A minibinder against the HPr phosphocarrier protein

The binder covered a patch of helices and adjoining loops on an HPr family phosphocarrier protein from Bacillota. Much of this surface is hydrophobic, with polar and positively charged side chains alongside. All structures and outcomes here reflect a model's predictions, not laboratory measurements.

Target sequence: MVEEKVVLDNDIGLMGRPAANFIQTAKKFLADVYLERDHKVFNGKSIMSVLSMGAGKGAKFTLRTDGPDEKEALEALLTYLKHDITLY

Starting binder, 89 residues: MDKIIEILEELIEELREEGGEEADEIIKILEKIKRQYEKRAKHDSDEELFKIVSEGFDELFDKSGNISDVLVKFMEKFVKKFKEEKKEQ

At the start, binder Ser54, Phe57, Met75, Phe78 and Val79 surrounded target Met48, while binder Phe61 lay against target Ala20, Ile23 and Ile47. Binder Asp58 hydrogen-bonded to target Ser46 and the backbone of Ile47 and Met48. Salt bridges joined binder Asp62 to target Lys27 and binder Asp69 to target Arg17. All mutations below were in the binder, and each design was made from the running best and compared with it.

1. The first design had leucine in place of Ser54, tryptophan in place of Asp69 and isoleucine in place of Glu76, and predicted affinity was far lower. The model could not place it reliably. Hydrophobic groups had replaced polar ones facing target Met48, Arg17 and Met15, and losing the charge opposite Arg17 was one plausible cause. The starting design remained the running best.

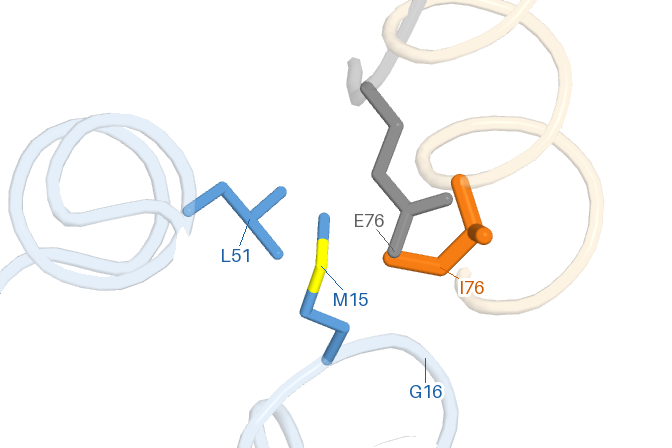
Isoleucine in place of Glu76 near target Met15, Gly16 and Leu51, with the old side chain gray, the new one orange and target residues blue. Each close-up shows one of several predicted models, with close polar atoms joined by dashes; some don't hold up in repeat predictions, and the text doesn't count them.

2. With lysine in place of Ile67 and glutamine in place of Glu76, computed binding went up. On helix 4, Gln76 traded packing against target Met15 for a hydrogen bond to the Gly16 backbone, a natural partner for an amide. In the loop, Lys67 only grazed target Arg17, but binder Asn66 took over Ile67's backbone bond to Arg17 and its contact with Gln24. Either mutation could have been responsible, and both were carried forward.

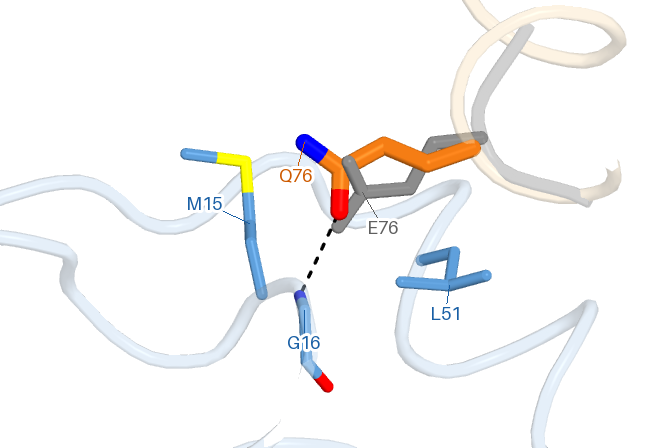
Glutamine in place of Glu76, with target Met15, Gly16 and Leu51.

3. Leucine in place of Phe57 and glutamate in place of Gly65 left predicted affinity about the same. On helix 3, leucine still rested against target Met48, suggesting that an aromatic ring was not essential there. Loop position 65 had no lasting target contact in either form. Neither mutation was kept.

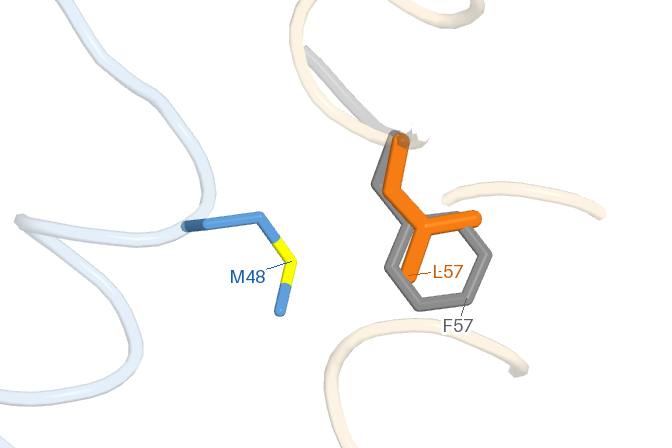
Leucine in place of Phe57, beside target Met48.

4. Leucine in place of Asp62, together with glutamine in place of Asp69, was expected to hurt. Both salt bridges disappeared: Leu62 on helix 3 hardly reached target Lys27, and Gln69 on helix 4 merely leaned on Arg17. Binder Asn66 also lost its backbone bond to Arg17. Neutral groups were probably poor substitutes opposite these positive charges.

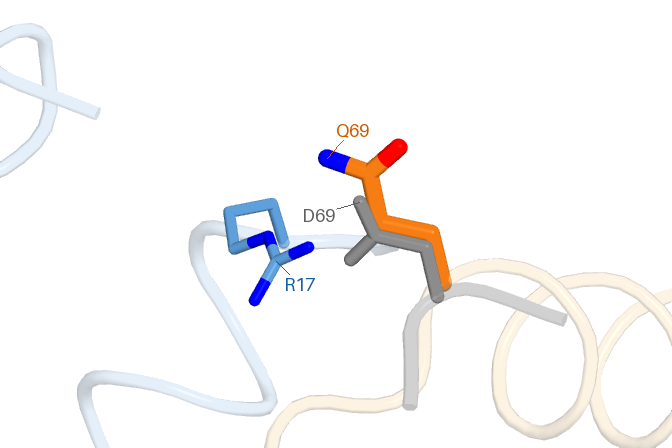
Glutamine in place of Asp69, beside target Arg17.

5. Computed binding went down with alanine in place of Ser54, leucine in place of Phe57 and glutamine in place of Met75. All three still touched target Met48, but position 75 on helix 4 no longer reached Ile47, and binder Asn66 lost its bond to Arg17. Leu57 had appeared harmless in design 3, which cast more suspicion on the other two mutations.

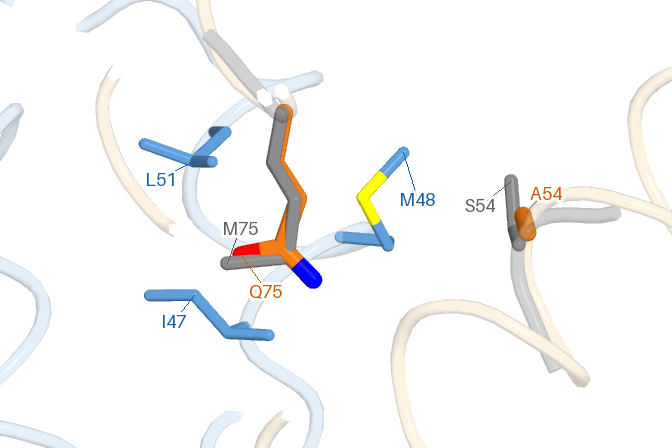
Glutamine in place of Met75 and alanine in place of Ser54, with target Ile47, Met48 and Leu51.

6. Lysine in place of Ser54 and leucine in place of Val79 gave a lower predicted affinity. Lys54 still touched target Met48, and Leu79 kept valine's contacts with Met48, Leu51 and Ser52. Binder Val72 and Met75 gained contact with Leu51, but Asn66 lost its bond to Arg17 and Lys83 stopped packing against Ser52. The larger side chains may have shifted how the helices sat.

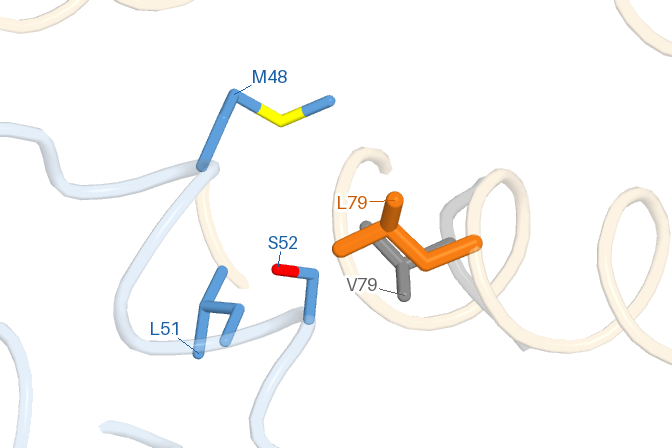
Leucine in place of Val79, with target Met48, Leu51 and Ser52.

7. For tyrosine in place of Phe57 and alanine in place of Asp62, computed binding dropped sharply. Tyr57 still lay against target Met48, whereas Ala62, short and uncharged, lost the salt bridge to Lys27. That loss was the visible explanation, although a tyrosine hydroxyl near a hydrophobic patch might also have carried a cost.

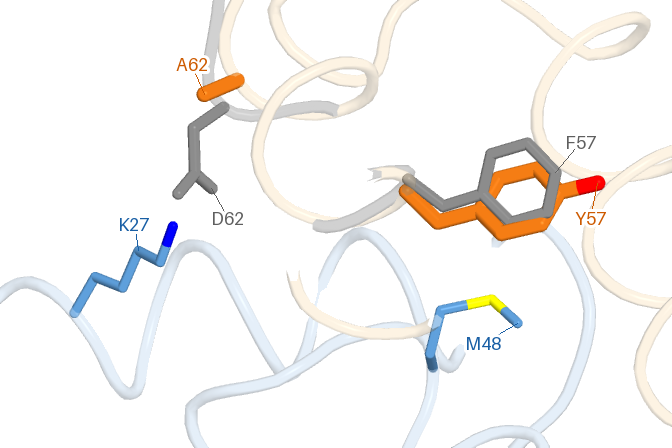
Tyrosine in place of Phe57 and alanine in place of Asp62, with target Lys27 and Met48.

8. This design had valine in place of Ile26, glutamate in place of Gly65, glycine in place of Asn66 and asparagine in place of Glu88, and predicted affinity was higher. Positions 26 and 88 stayed clear of the target. Gly66 gave up packing against target Gln24 but kept the backbone bond to Arg17, while Glu65 gained a backbone hydrogen bond with Gln24. Since Glu65 had made no such bond in design 3, a flexible glycine beside it may have let the loop resettle. All four mutations entered the running best.

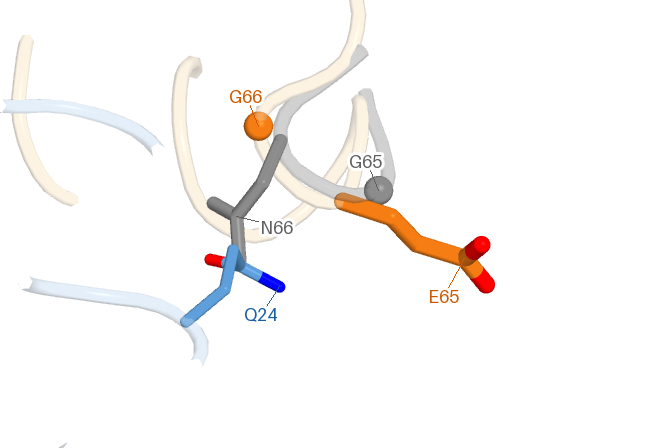
Glycine in place of Asn66 and glutamate in place of Gly65, beside target Gln24.

9. Isoleucine in place of Phe50, glutamine in place of Asp62, lysine in place of Ser68 and phenylalanine in place of Met75 were together expected to hurt badly. Gln62 reduced the salt bridge with target Lys27 to a hydrogen bond, and binder residues 65 to 67 lost their backbone bonds to Gln24 and Arg17. Phe75 retained contact with target Ile47 and Met48, while positions 50 and 68 touched little in either form. Adding positive charge near Arg17 may have helped unseat the loop.

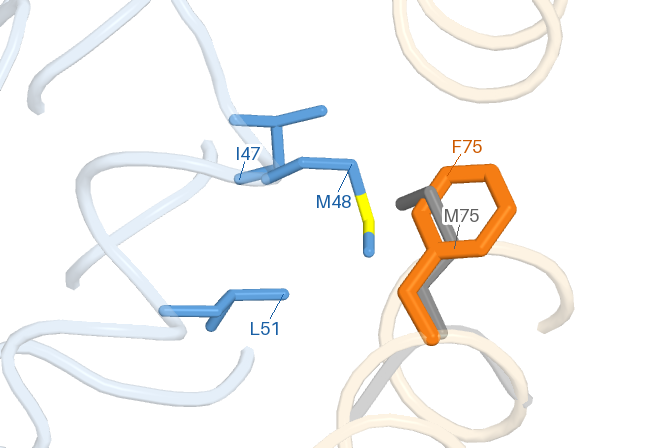
Phenylalanine in place of Met75, with target Ile47, Met48 and Leu51.

10. Predicted affinity was lower with glutamine in place of Glu10 and alanine in place of Ser54. Position 10, on helix 1, lay away from the target. Ala54 still touched target Met48, and binder Phe50 joined it there, so the contacts did not explain the decline. Ala54 had also appeared in design 5, hinting that serine was preferable.

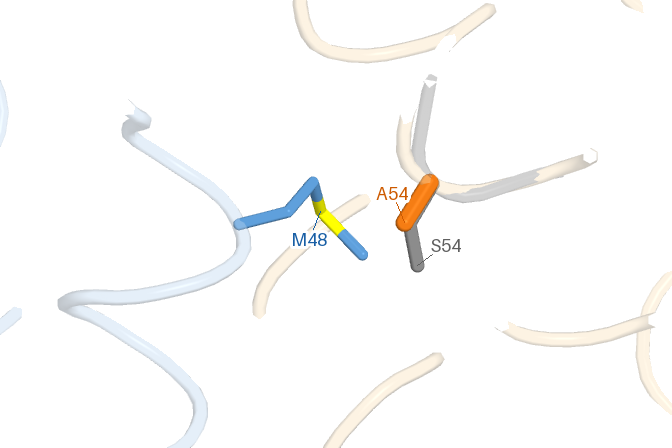
Alanine in place of Ser54, beside target Met48.

11. With tyrosine in place of Phe50, glutamine in place of Asp62 and tryptophan in place of Met75, computed binding fell steeply. No dependable binding position emerged. The charge facing target Lys27 was gone again, and tryptophan may have been too bulky where methionine had met Ile47 and Met48.

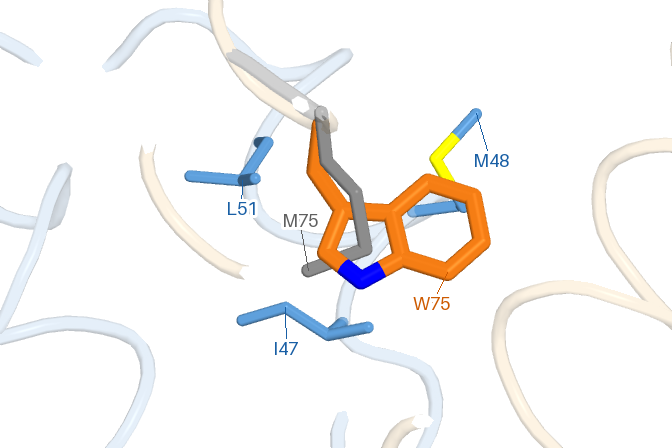
Tryptophan in place of Met75, with target Ile47, Met48 and Leu51.

12. Serine in place of Lys67, leucine in place of Asp69, methionine in place of Gln76 and histidine in place of Val79 made predicted affinity far lower. The complex was too uncertain to read contacts from. The mutations removed the acid paired with target Arg17 and the amide bonded to Gly16, and put a polar ring where valine had met Met48 and Leu51. Any of these could have mattered.

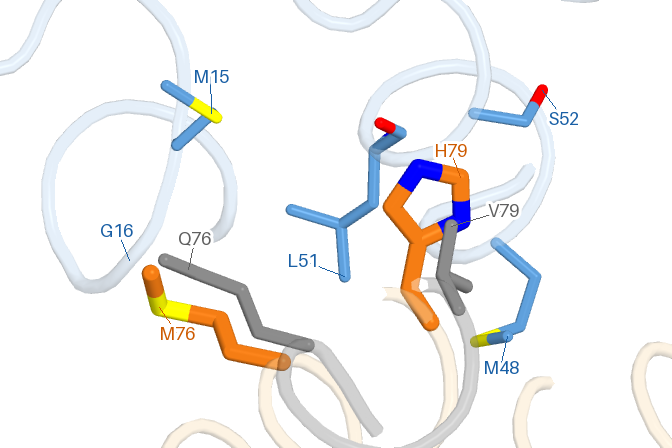
Methionine in place of Gln76 and histidine in place of Val79, with target Met15, Gly16, Met48, Leu51 and Ser52.

13. Computed binding went far down with glycine in place of Phe57, aspartate in place of Gly66 and asparagine in place of Val79. The model found no convincing arrangement. Gly57 and Asn79 withdrew hydrophobic cover from target Met48, and glycine tends to weaken helices. Asp66 may also have restricted the loop beside target Arg17.

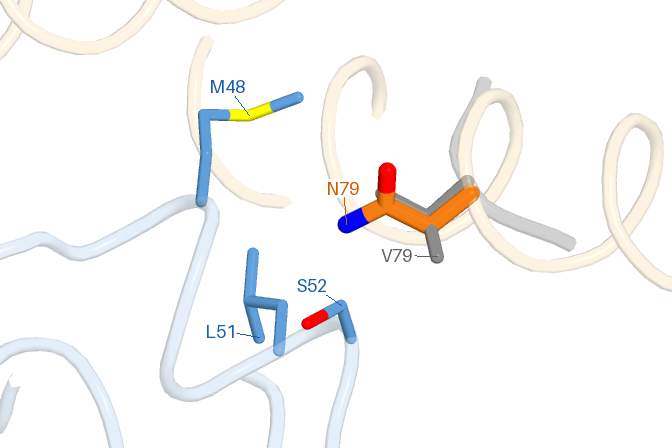
Asparagine in place of Val79, with target Met48, Leu51 and Ser52.

14. A design with phenylalanine in place of Ser54, tryptophan in place of Phe61 and glutamine in place of Val72 had a much lower predicted affinity. Its placement was unresolved. Each mutation enlarged a side chain already touching the target, at Met48, the Ala20–Ile23–Ile47 patch and Gly16 respectively, so crowding was a reasonable guess.

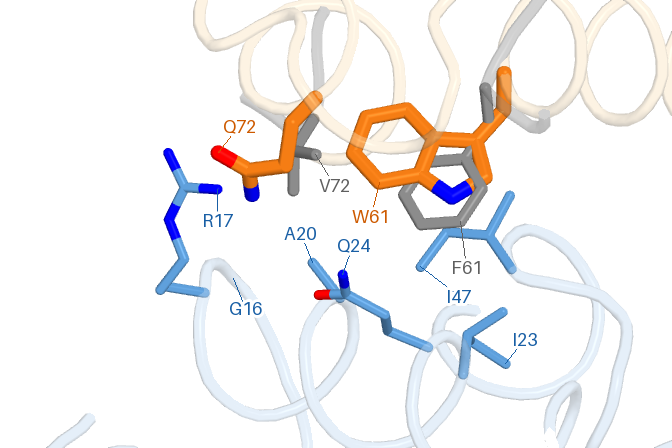
Tryptophan in place of Phe61 and glutamine in place of Val72, with target Gly16, Arg17, Ala20, Ile23, Gln24 and Ile47.

15. Leucine in place of Asp58, glutamate in place of Asp69 and leucine in place of Gln76 were expected to hurt greatly. No reliable complex was obtained. Leucine side chains could not reproduce Asp58's hydrogen bonds around target Ser46 or Gln76's bond to Gly16. Glu69 preserved the charge facing Arg17, though with a longer reach.

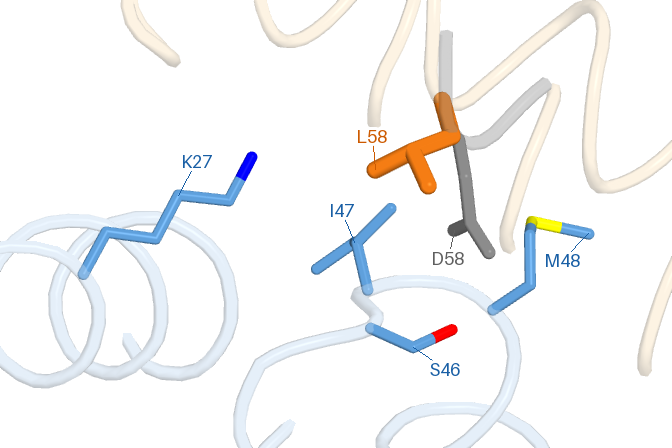
Leucine in place of Asp58, with target Lys27, Ser46, Ile47 and Met48.

16. With leucine in place of Glu38, alanine in place of Leu60 and glutamine in place of Met75, computed binding went up. Positions 38 and 60, on helices 2 and 3, did not engage the target. Gln75 kept contact with target Met48 but not Ile47, binder Phe50 came to rest on Met48, and Lys67 lost its backbone bond to Arg17. These contacts did not clearly explain the gain, and Gln75 had accompanied a decline in design 5, so changes within the binder's fold may have contributed. This became the running best.

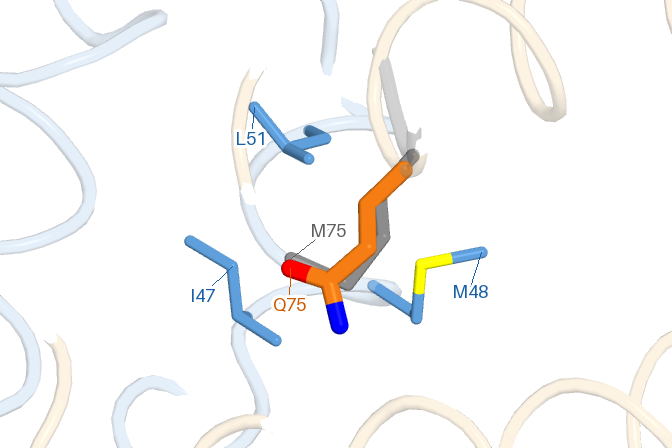
Glutamine in place of Met75, with target Ile47, Met48 and Leu51.

17. Predicted affinity was far lower with leucine in place of Phe61, glycine in place of Glu65, phenylalanine in place of Gly66 and serine in place of Lys67. Leu61 touched target Ile47 but no longer Ala20 or Ile23, and Gly65 lost the bond to Gln24. Ser67, like lysine, only brushed Arg17. Phe66 added packing against target Ile23, Gln24 and Lys27, and Gln75 reached Ile47, but Asp58 stopped packing on Met48 and Gln76 on Leu51. The new contacts apparently did not compensate.

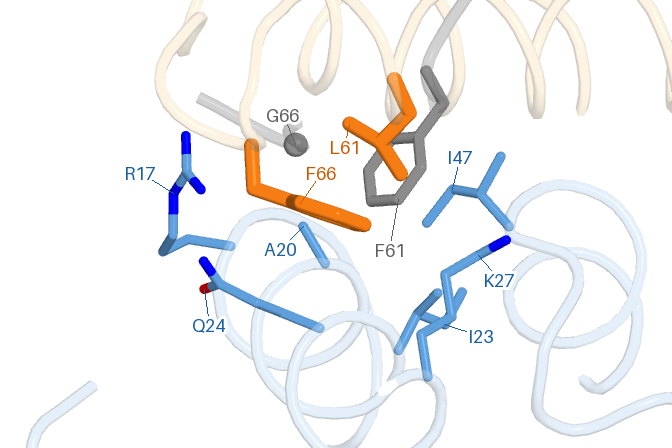
Phenylalanine in place of Gly66 and leucine in place of Phe61, with target Arg17, Ala20, Ile23, Gln24, Lys27 and Ile47.

18. Isoleucine in place of Asp58, alanine in place of Phe61, tyrosine in place of Asp69 and phenylalanine in place of Gln75 sent computed binding far down. The model could not settle on a pose. The design lacked the hydrogen-bonding acid at target Ser46, the ring against Ile23 and the charge opposite Arg17, and had more bulk beside Met48, so no single cause stood out.

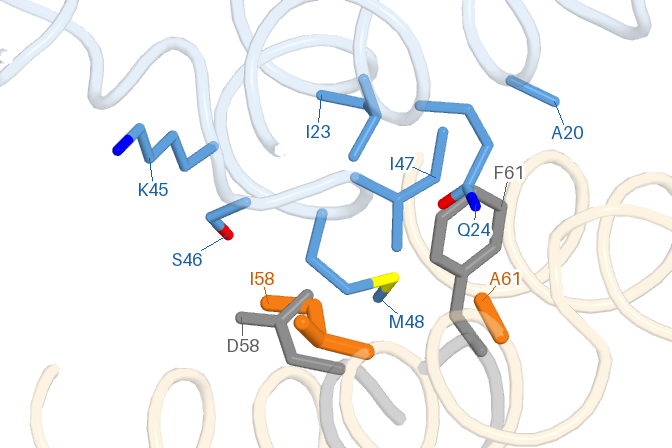
Isoleucine in place of Asp58 and alanine in place of Phe61, laid onto the earlier design's pose, with target Ala20, Ile23, Gln24, Lys45, Ser46, Ile47 and Met48.

Design 16 was the best overall, combining the mutations of designs 2, 8 and 16. Its interface was confidently modelled, and its predicted affinity was far higher than at the start.

Final binder: MDKIIEILEELIEELREEGGEEADEVIKILEKIKRQYLKRAKHDSDEELFKIVSEGFDEAFDKSEGKSDVLVKFQQKFVKKFKEEKKNQ

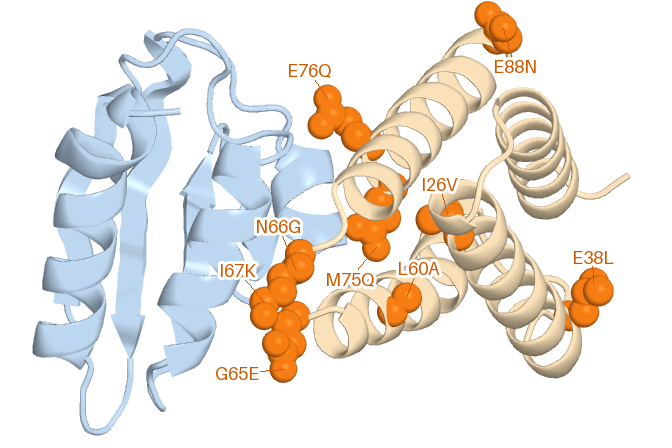
The final complex, with the target pale blue, the binder pale orange and side chains that differ from the start as orange spheres.

Although mutations always came in groups, the predictions favored a consistent pattern. Target Met48 was best covered by hydrophobic side chains, with phenylalanine at binder position 50, phenylalanine or leucine at 57 and valine at 79, alongside a small serine at 54 and methionine or glutamine at 75. Binder Phe61 suited target Ala20, Ile23 and Ile47, and Val72 fitted against Gly16.

Around this core, the predictions favored aspartates at binder positions 58, 62 and 69, facing target Ser46, Lys27 and Arg17. They also favored Gln76 and Lys83 bonding to the backbone of target Gly16 and Ser52, and a Glu65–Gly66 loop making backbone bonds with target Gln24 and Arg17. The changes to avoid, judging by computed binding, were neutralizing those aspartates, enlarging position 54, resizing Phe61, putting aromatic rings at 75 and making position 79 polar.